Reading side-chain edits in a minibinder against a hydrogenase expression/formation protein

An aspartate stood out at the target site, a negative charge on a helix among the nonpolar side chains of a tryptophan, a valine and an isoleucine. The target was a hydrogenase expression/formation protein from Pseudomonadota, and the binder was an 84-residue helical minibinder. All structures and outcomes here came from computation rather than experiment.

Target sequence: MNDYAAPNLDSLAALLERQALRHGIACVDAAGLDAFVAKGGDVLILLTEDPARSPETWDVAVILPEILKTCGRRLRAAALMPADSREVAARYGITRYPAQLFLRDGGYVGVLEGMLDWDAWGGAVARKLALPVGRAPSIGIPVRGPASDSACH

Starting binder sequence: SREEELYRIMREILRVARREIENEDIYMMIRGLLQELVKRLIMIERGEADEEIRREARSLIRRLRKIFHFLGLDFLIPILERMQ

From the binder's helix 2, Asp25 formed salt bridges with target Arg18 and Arg22, while Ile26 and Met29 rested against target Val62 and Ile63. From helix 3, Arg63 paired with that aspartate, target Asp59, and Phe70 nestled among target Ile63, Glu66, Ile67, Trp118 and Trp121. Each trial edited the best binder so far, called the incumbent, and was compared with it.

Trial 1 made the edit Arg63Ile in helix 3, and in its presence predicted binding appeared greatly diminished. The arginine had formed a salt bridge with target Asp59, which a short, uncharged isoleucine cannot do. Losing that pairing was a likely cause, although the variant could not be placed reliably on the target, so its contacts were unknown. The starting design remained the incumbent.

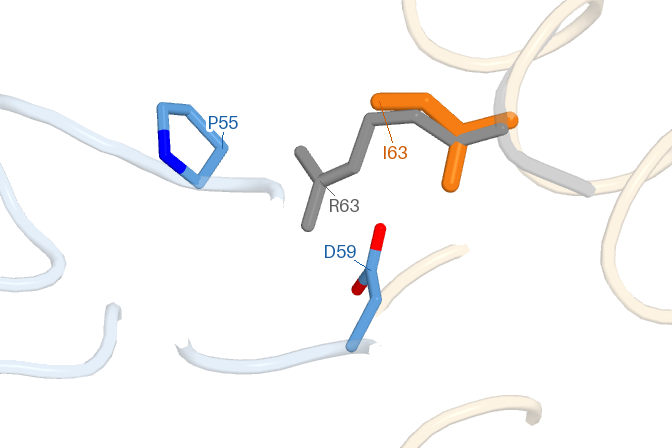
Arg63Ile is laid onto the earlier design's pose near target Pro55 and Asp59, with the old side chain gray, the new one orange and the target's residues blue. These views use one predicted model apiece and draw its polar contacts as dashes; the text goes by what most predictions agree on, which may be fewer bonds.

Trial 2 combined Arg31Glu in helix 2 with Ile53Thr and His69Arg in helix 3, and the direction of predicted binding was upward. Arg31 had made no lasting contact, whereas Glu31 hydrogen-bonded to target Asn2. The backbone of binder Met28 also gained a hydrogen bond to Asn2, and binder Asp25 both touched and hydrogen-bonded to target Tyr4. Position 53 had no steady partner before or after, and Arg69 gave up the histidine's contact with target Asp119. A better hold on the target's N-terminal segment was a plausible explanation, but no single edit could take the credit. All three were carried forward.

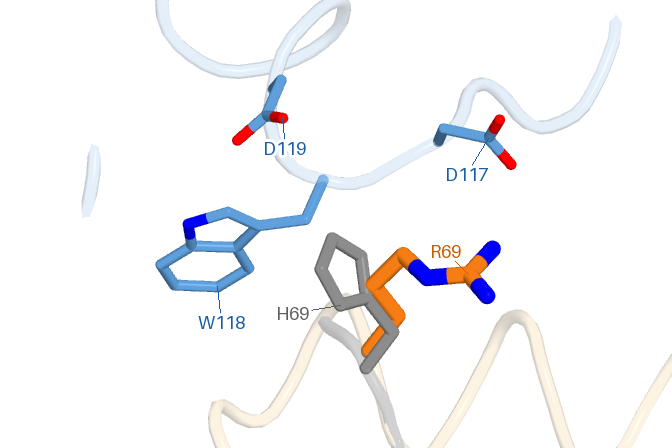
His69Arg is shown beside target Asp117, Trp118 and Asp119.

Trial 3 tested Arg69Ala, which for this binder was predicted to hinder binding. Arg69 had held no steady contact, and the alanine only grazed target Asp119. Elsewhere, binder Met29 lost its contact with target Trp58. The contacts at position 69 did not explain the decline, which may have been indirect. The incumbent kept its arginine.

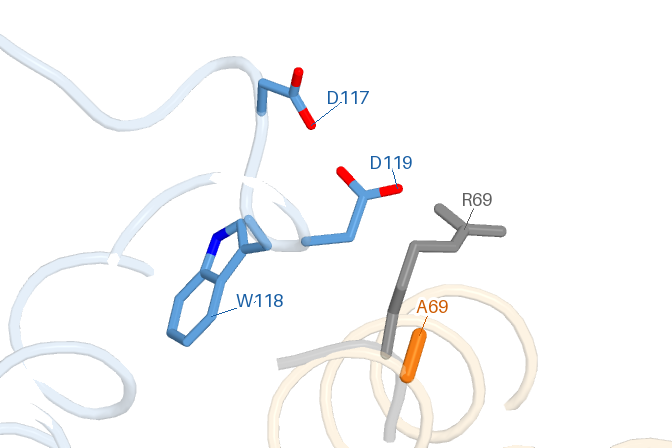
Arg69Ala is shown with target Asp117, Trp118 and Asp119.

Trial 4 built a variant with Met28Lys, Glu52Arg and Arg69His from the incumbent, and it was modelled as the weaker binder. In helix 2, Lys28 still lay against target Tyr4 but lacked the backbone hydrogen bond that Met28 had made to target Asn2. In helix 3, position 52 remained without a partner, and His69 regained contact with target Asp119. The missing hydrogen bond may have mattered, but the effects could not be separated, and none of the edits was kept.

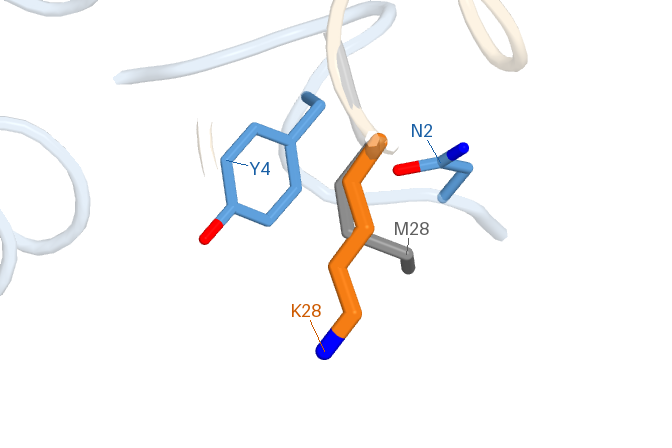
Met28Lys is shown next to target Asn2 and Tyr4.

In trial 5, predicted binding by the Glu31Ala variant trailed far behind that of the incumbent. Alanine could not make the glutamate's hydrogen bond to target Asn2. The binder also lost the Met28 backbone bond to Asn2 and the Asp25 contacts with target Tyr4, and a new contact between binder Glu36 and Tyr4 did not compensate. The lost contacts were the very ones gained in trial 2, suggesting that Glu31 held the target's N-terminal segment where other binder residues could reach it. Glu31 stayed.

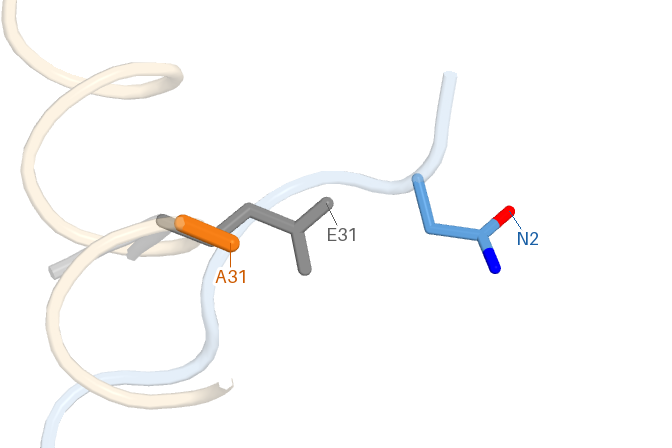
Glu31Ala is shown with target Asn2.

Trial 6 introduced Glu31Thr, Arg63Trp and Phe70His, and in their presence computed binding appeared sharply diminished. The binder shifted on the target. Thr31 only brushed target Tyr4, and the hydrogen bonds to target Asn2 and Tyr4 vanished again, although binder Gln35 now met Tyr4. Trp63 lay against target Met115, with no salt bridge to Asp59. His70, smaller and more polar than phenylalanine, retained only target Ile67 from a largely hydrophobic pocket. Any of these changes could have been costly, and all were discarded.

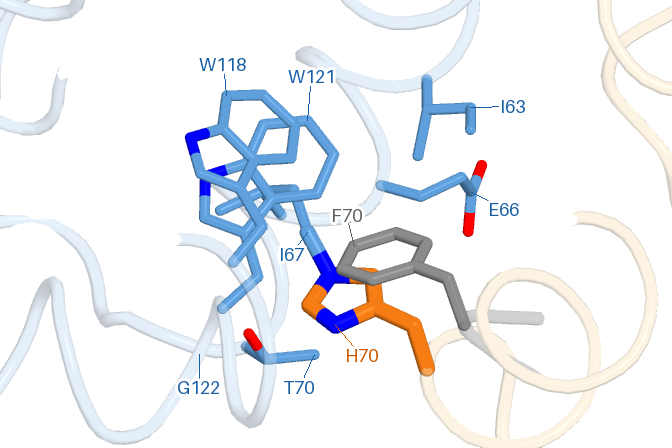
Phe70His is shown among target Ile63, Glu66, Ile67, Trp118 and Trp121.

Trial 7 made the edit Met29Ala in helix 2, and predicted binding moved upward. Methionine had reached target Trp58, Asp59, Val62 and Ile63, while alanine touched only Val62. The contacts alone did not explain the gain. Perhaps the long, flexible methionine had crowded this part of the interface, since a side chain can touch many neighbours without fitting well. Ala29 entered the incumbent.

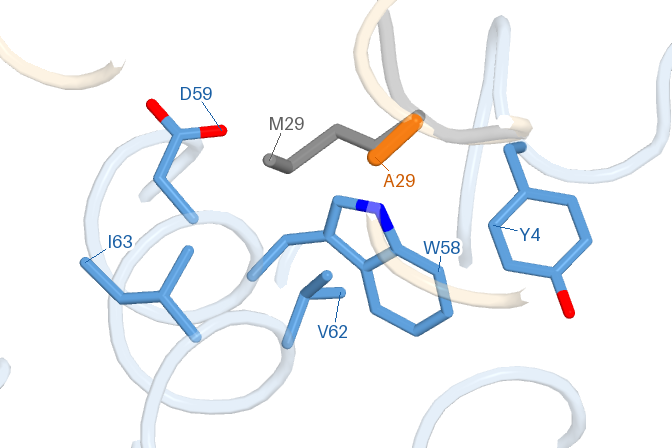
Met29Ala is shown with target Tyr4, Trp58, Asp59, Val62 and Ile63.

Trial 8 tested Met28Lys alone, and for this binder the edit was predicted to hinder binding. Met28 had rested against target Tyr4 and hydrogen-bonded through its backbone to target Asn2, and the lysine kept neither contact. That backbone bond had also disappeared in trial 4, so the uncharged methionine probably helped to position the target segment for it. Met28 was retained.

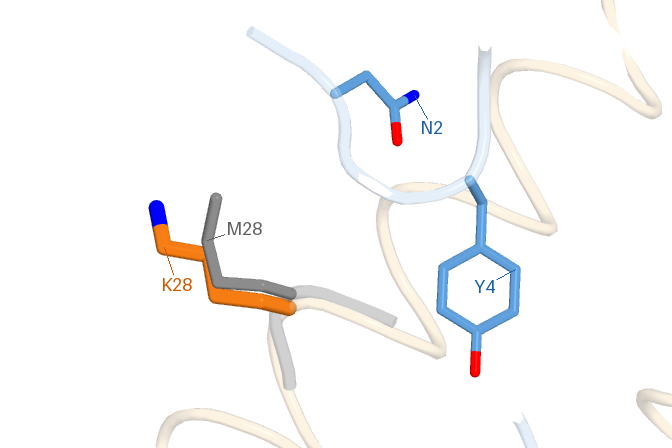
Met28Lys is shown alongside target Asn2 and Tyr4.

Trial 9 built the Gln35Glu variant from the incumbent, and it was modelled as neither stronger nor weaker. Both side chains at this helix 2 position only skimmed target Asn2. The added negative charge apparently had little to act on at the edge of the interface, and the edit was not adopted.

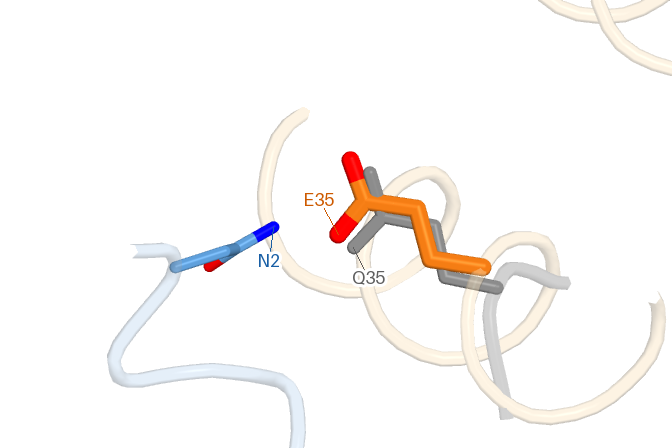
Gln35Glu is shown near target Asn2.

In trial 10, predicted binding by the Arg69Gly variant resembled that of the incumbent. Arg69 by now leaned on target Trp118, which glycine hardly reached, so that contact seemed dispensable. Alanine at this position had been unfavorable in an earlier incumbent, and the contacts did not account for the difference. Together the trials established no general need for a long or positive side chain here, but Arg69 stayed.

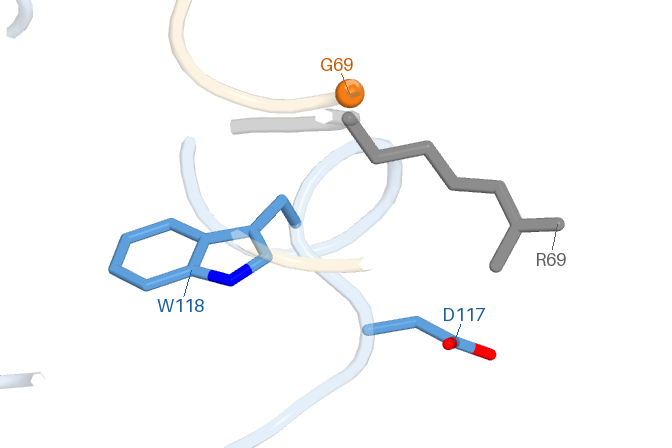
Arg69Gly is shown beside target Asp117 and Trp118.

Trial 11 made the edit Ile67Thr in the binder's helix 3, and in its presence computed binding appeared essentially unaffected. The isoleucine had lain against target Asp59, while threonine made only glancing contact with target Ile63. A nonpolar side chain beside a charged one may have contributed little to begin with. The incumbent was unchanged.

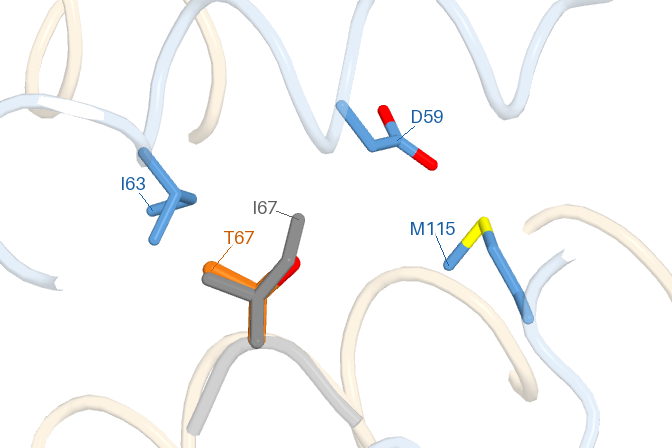
The binder edit Ile67Thr is shown with target Asp59, Ile63 and Met115.

Trial 12 placed Asn23Leu in the loop before helix 2, and the direction of predicted binding was steeply downward. Asparagine had lightly touched target His23 and Pro65, whereas leucine settled against target Pro65 and Glu66. Binder Leu33 gained contact with target Tyr4, and binder Arg63 hydrogen-bonded to the Tyr4 backbone and pressed against target Asp59. Binder Asp25, however, lost its hold on target Tyr4 and Leu15. The new hydrophobic contact seemed to rearrange the interface at the expense of more useful interactions, and Asn23 was kept.

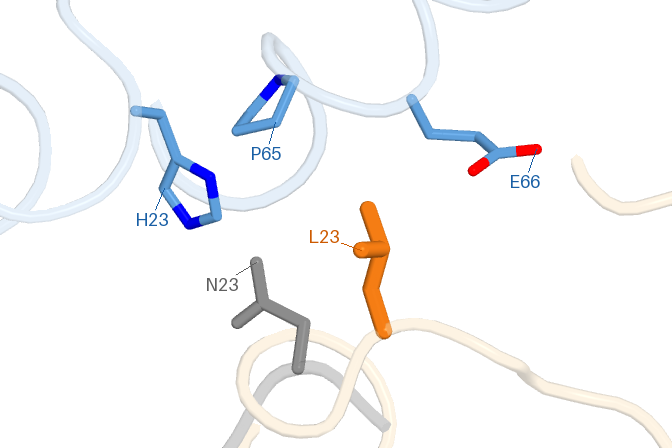
Asn23Leu is shown with target His23, Pro65 and Glu66.

Trial 13 combined Gly32Asp in helix 2 with Arg63Lys and Lys66Arg in helix 3, and for this binder the set was predicted to hinder binding severely. In the incumbent, Gly32 had just reached target Asn2 and Ala5. Arg63 had touched target Pro55 and paired with Asp59, while Lys66 had touched target Met115 and paired with Glu56. The variant had no reliable placement to compare. Aspartate may have needed room that was unavailable at position 32, and swapping arginine and lysine preserves charge but alters reach and hydrogen-bond geometry. The cause remained unresolved, and the incumbent stood.

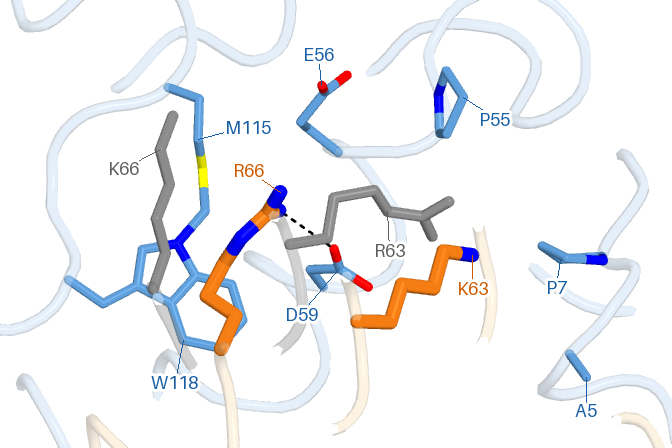
Lys66Arg and Arg63Lys are shown with target residues including Pro55, Glu56, Asp59, Met115 and Trp118.

Trial 14 built the Leu33His variant from the incumbent, and it was modelled as the stronger binder. Leucine at this helix 2 position had scarcely met target Asp59, but histidine formed a hydrogen bond to it. The gain probably came from offering the carboxylate a polar partner in addition to binder Arg63. His33 was carried forward.

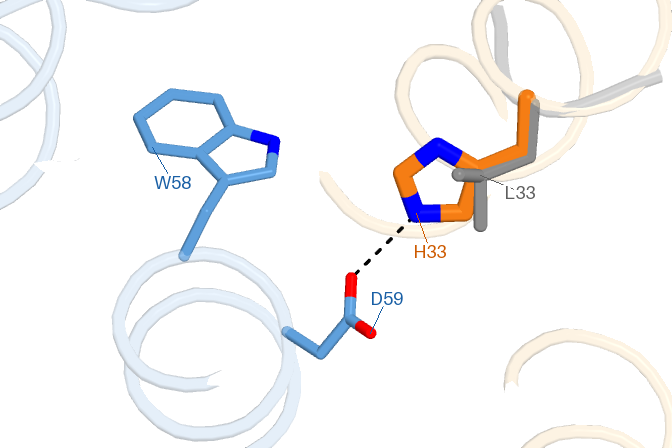
Leu33His is shown next to target Trp58 and Asp59.

In trial 15, predicted binding by the variant with Met28Gln, Arg69Ile and Leu71Val trailed that of the incumbent. Gln28 only grazed target Asn2, losing the backbone hydrogen bond and the contact with target Tyr4. Ile69 rested on target Trp118, where arginine had been brushing Asp119, and the shorter Val71 in helix 3 no longer reached target Glu66. Binder Asp25 parted from target Tyr4, and binder Lys66 from target Trp118, although binder Arg63 gained a hydrogen bond to the target's Pro55 backbone and pressed against Asp59. A looser hold on the N-terminal segment fitted earlier declines, but no edit was isolated, and none was kept.

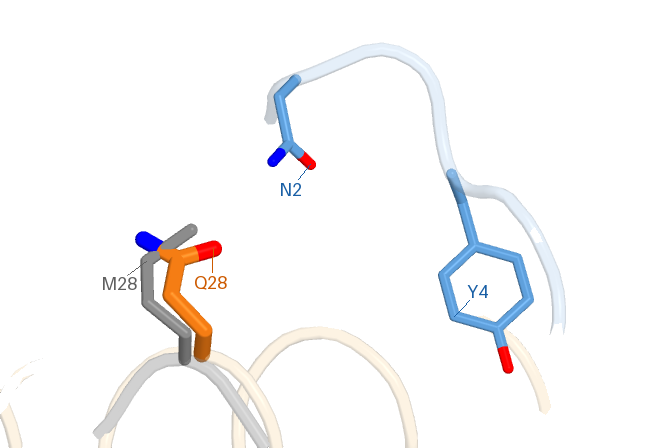
Met28Gln is shown with target Asn2 and Tyr4.

Trial 16 made the edit Asp25Ile in helix 2, and in its presence predicted binding appeared diminished. The aspartate had hydrogen-bonded to target Tyr4, touched Tyr4 and Leu15, and formed a salt bridge with target Arg18. Isoleucine kept only nonpolar contact with Tyr4, suggesting that the carboxylate supplied much of this position's value. Asp25 stayed.

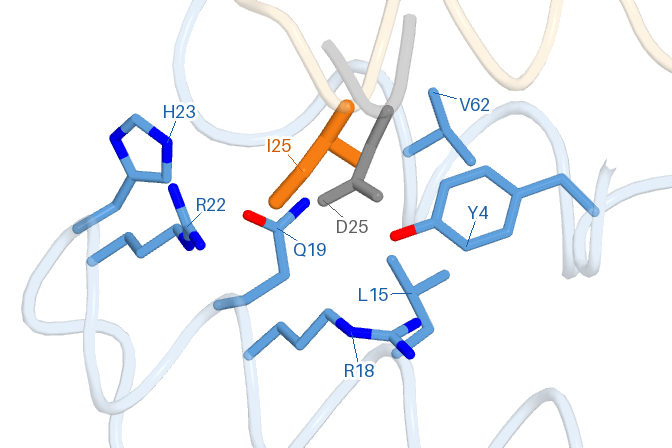
Asp25Ile is shown among target residues including Tyr4, Leu15, Arg18 and Arg22.

The best design overall was the incumbent from trial 14, carrying Met29Ala, Arg31Glu, Leu33His, Ile53Thr and His69Arg. It was predicted to bind far better than the starting design, and its interface was modelled with confidence.

Final binder sequence: SREEELYRIMREILRVARREIENEDIYMAIEGHLQELVKRLIMIERGEADEETRREARSLIRRLRKIFRFLGLDFLIPILERMQ

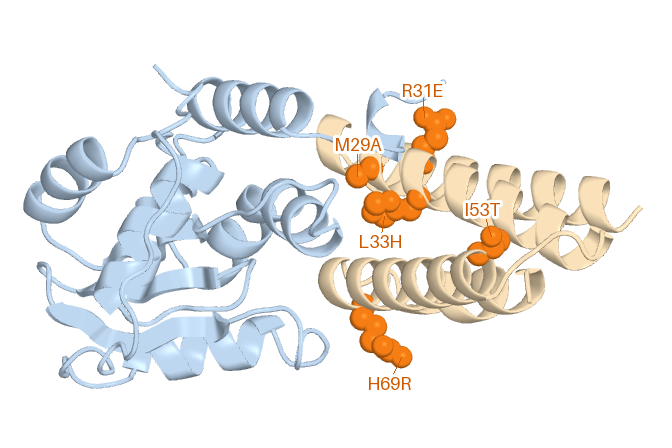
The whole final complex is shown with the target pale blue, the binder pale orange and the side chains that differ from the start as orange spheres.

Against this target, the predictions favored well-placed polar partners in two regions. At the target's N-terminal segment, they favored binder Glu31 bonded to Asn2, binder Met28 against Tyr4, and binder Asp25 linking Tyr4 with target Arg18. At target Asp59, they favored a salt bridge from binder Arg63 and a hydrogen bond from binder His33, with a small alanine rather than methionine nearby at position 29. Binder Ile26 and Phe70 covered the hydrophobic surface around target Val62, Ile63, Ile67 and Trp121, although neither was tested alone. Binder positions 35 and 67 tolerated the edits tried, and position 69 gave mixed evidence. The predictions disfavored removing the charges at binder positions 25, 31 and 63, placing lysine at 28, and putting leucine in the loop at 23.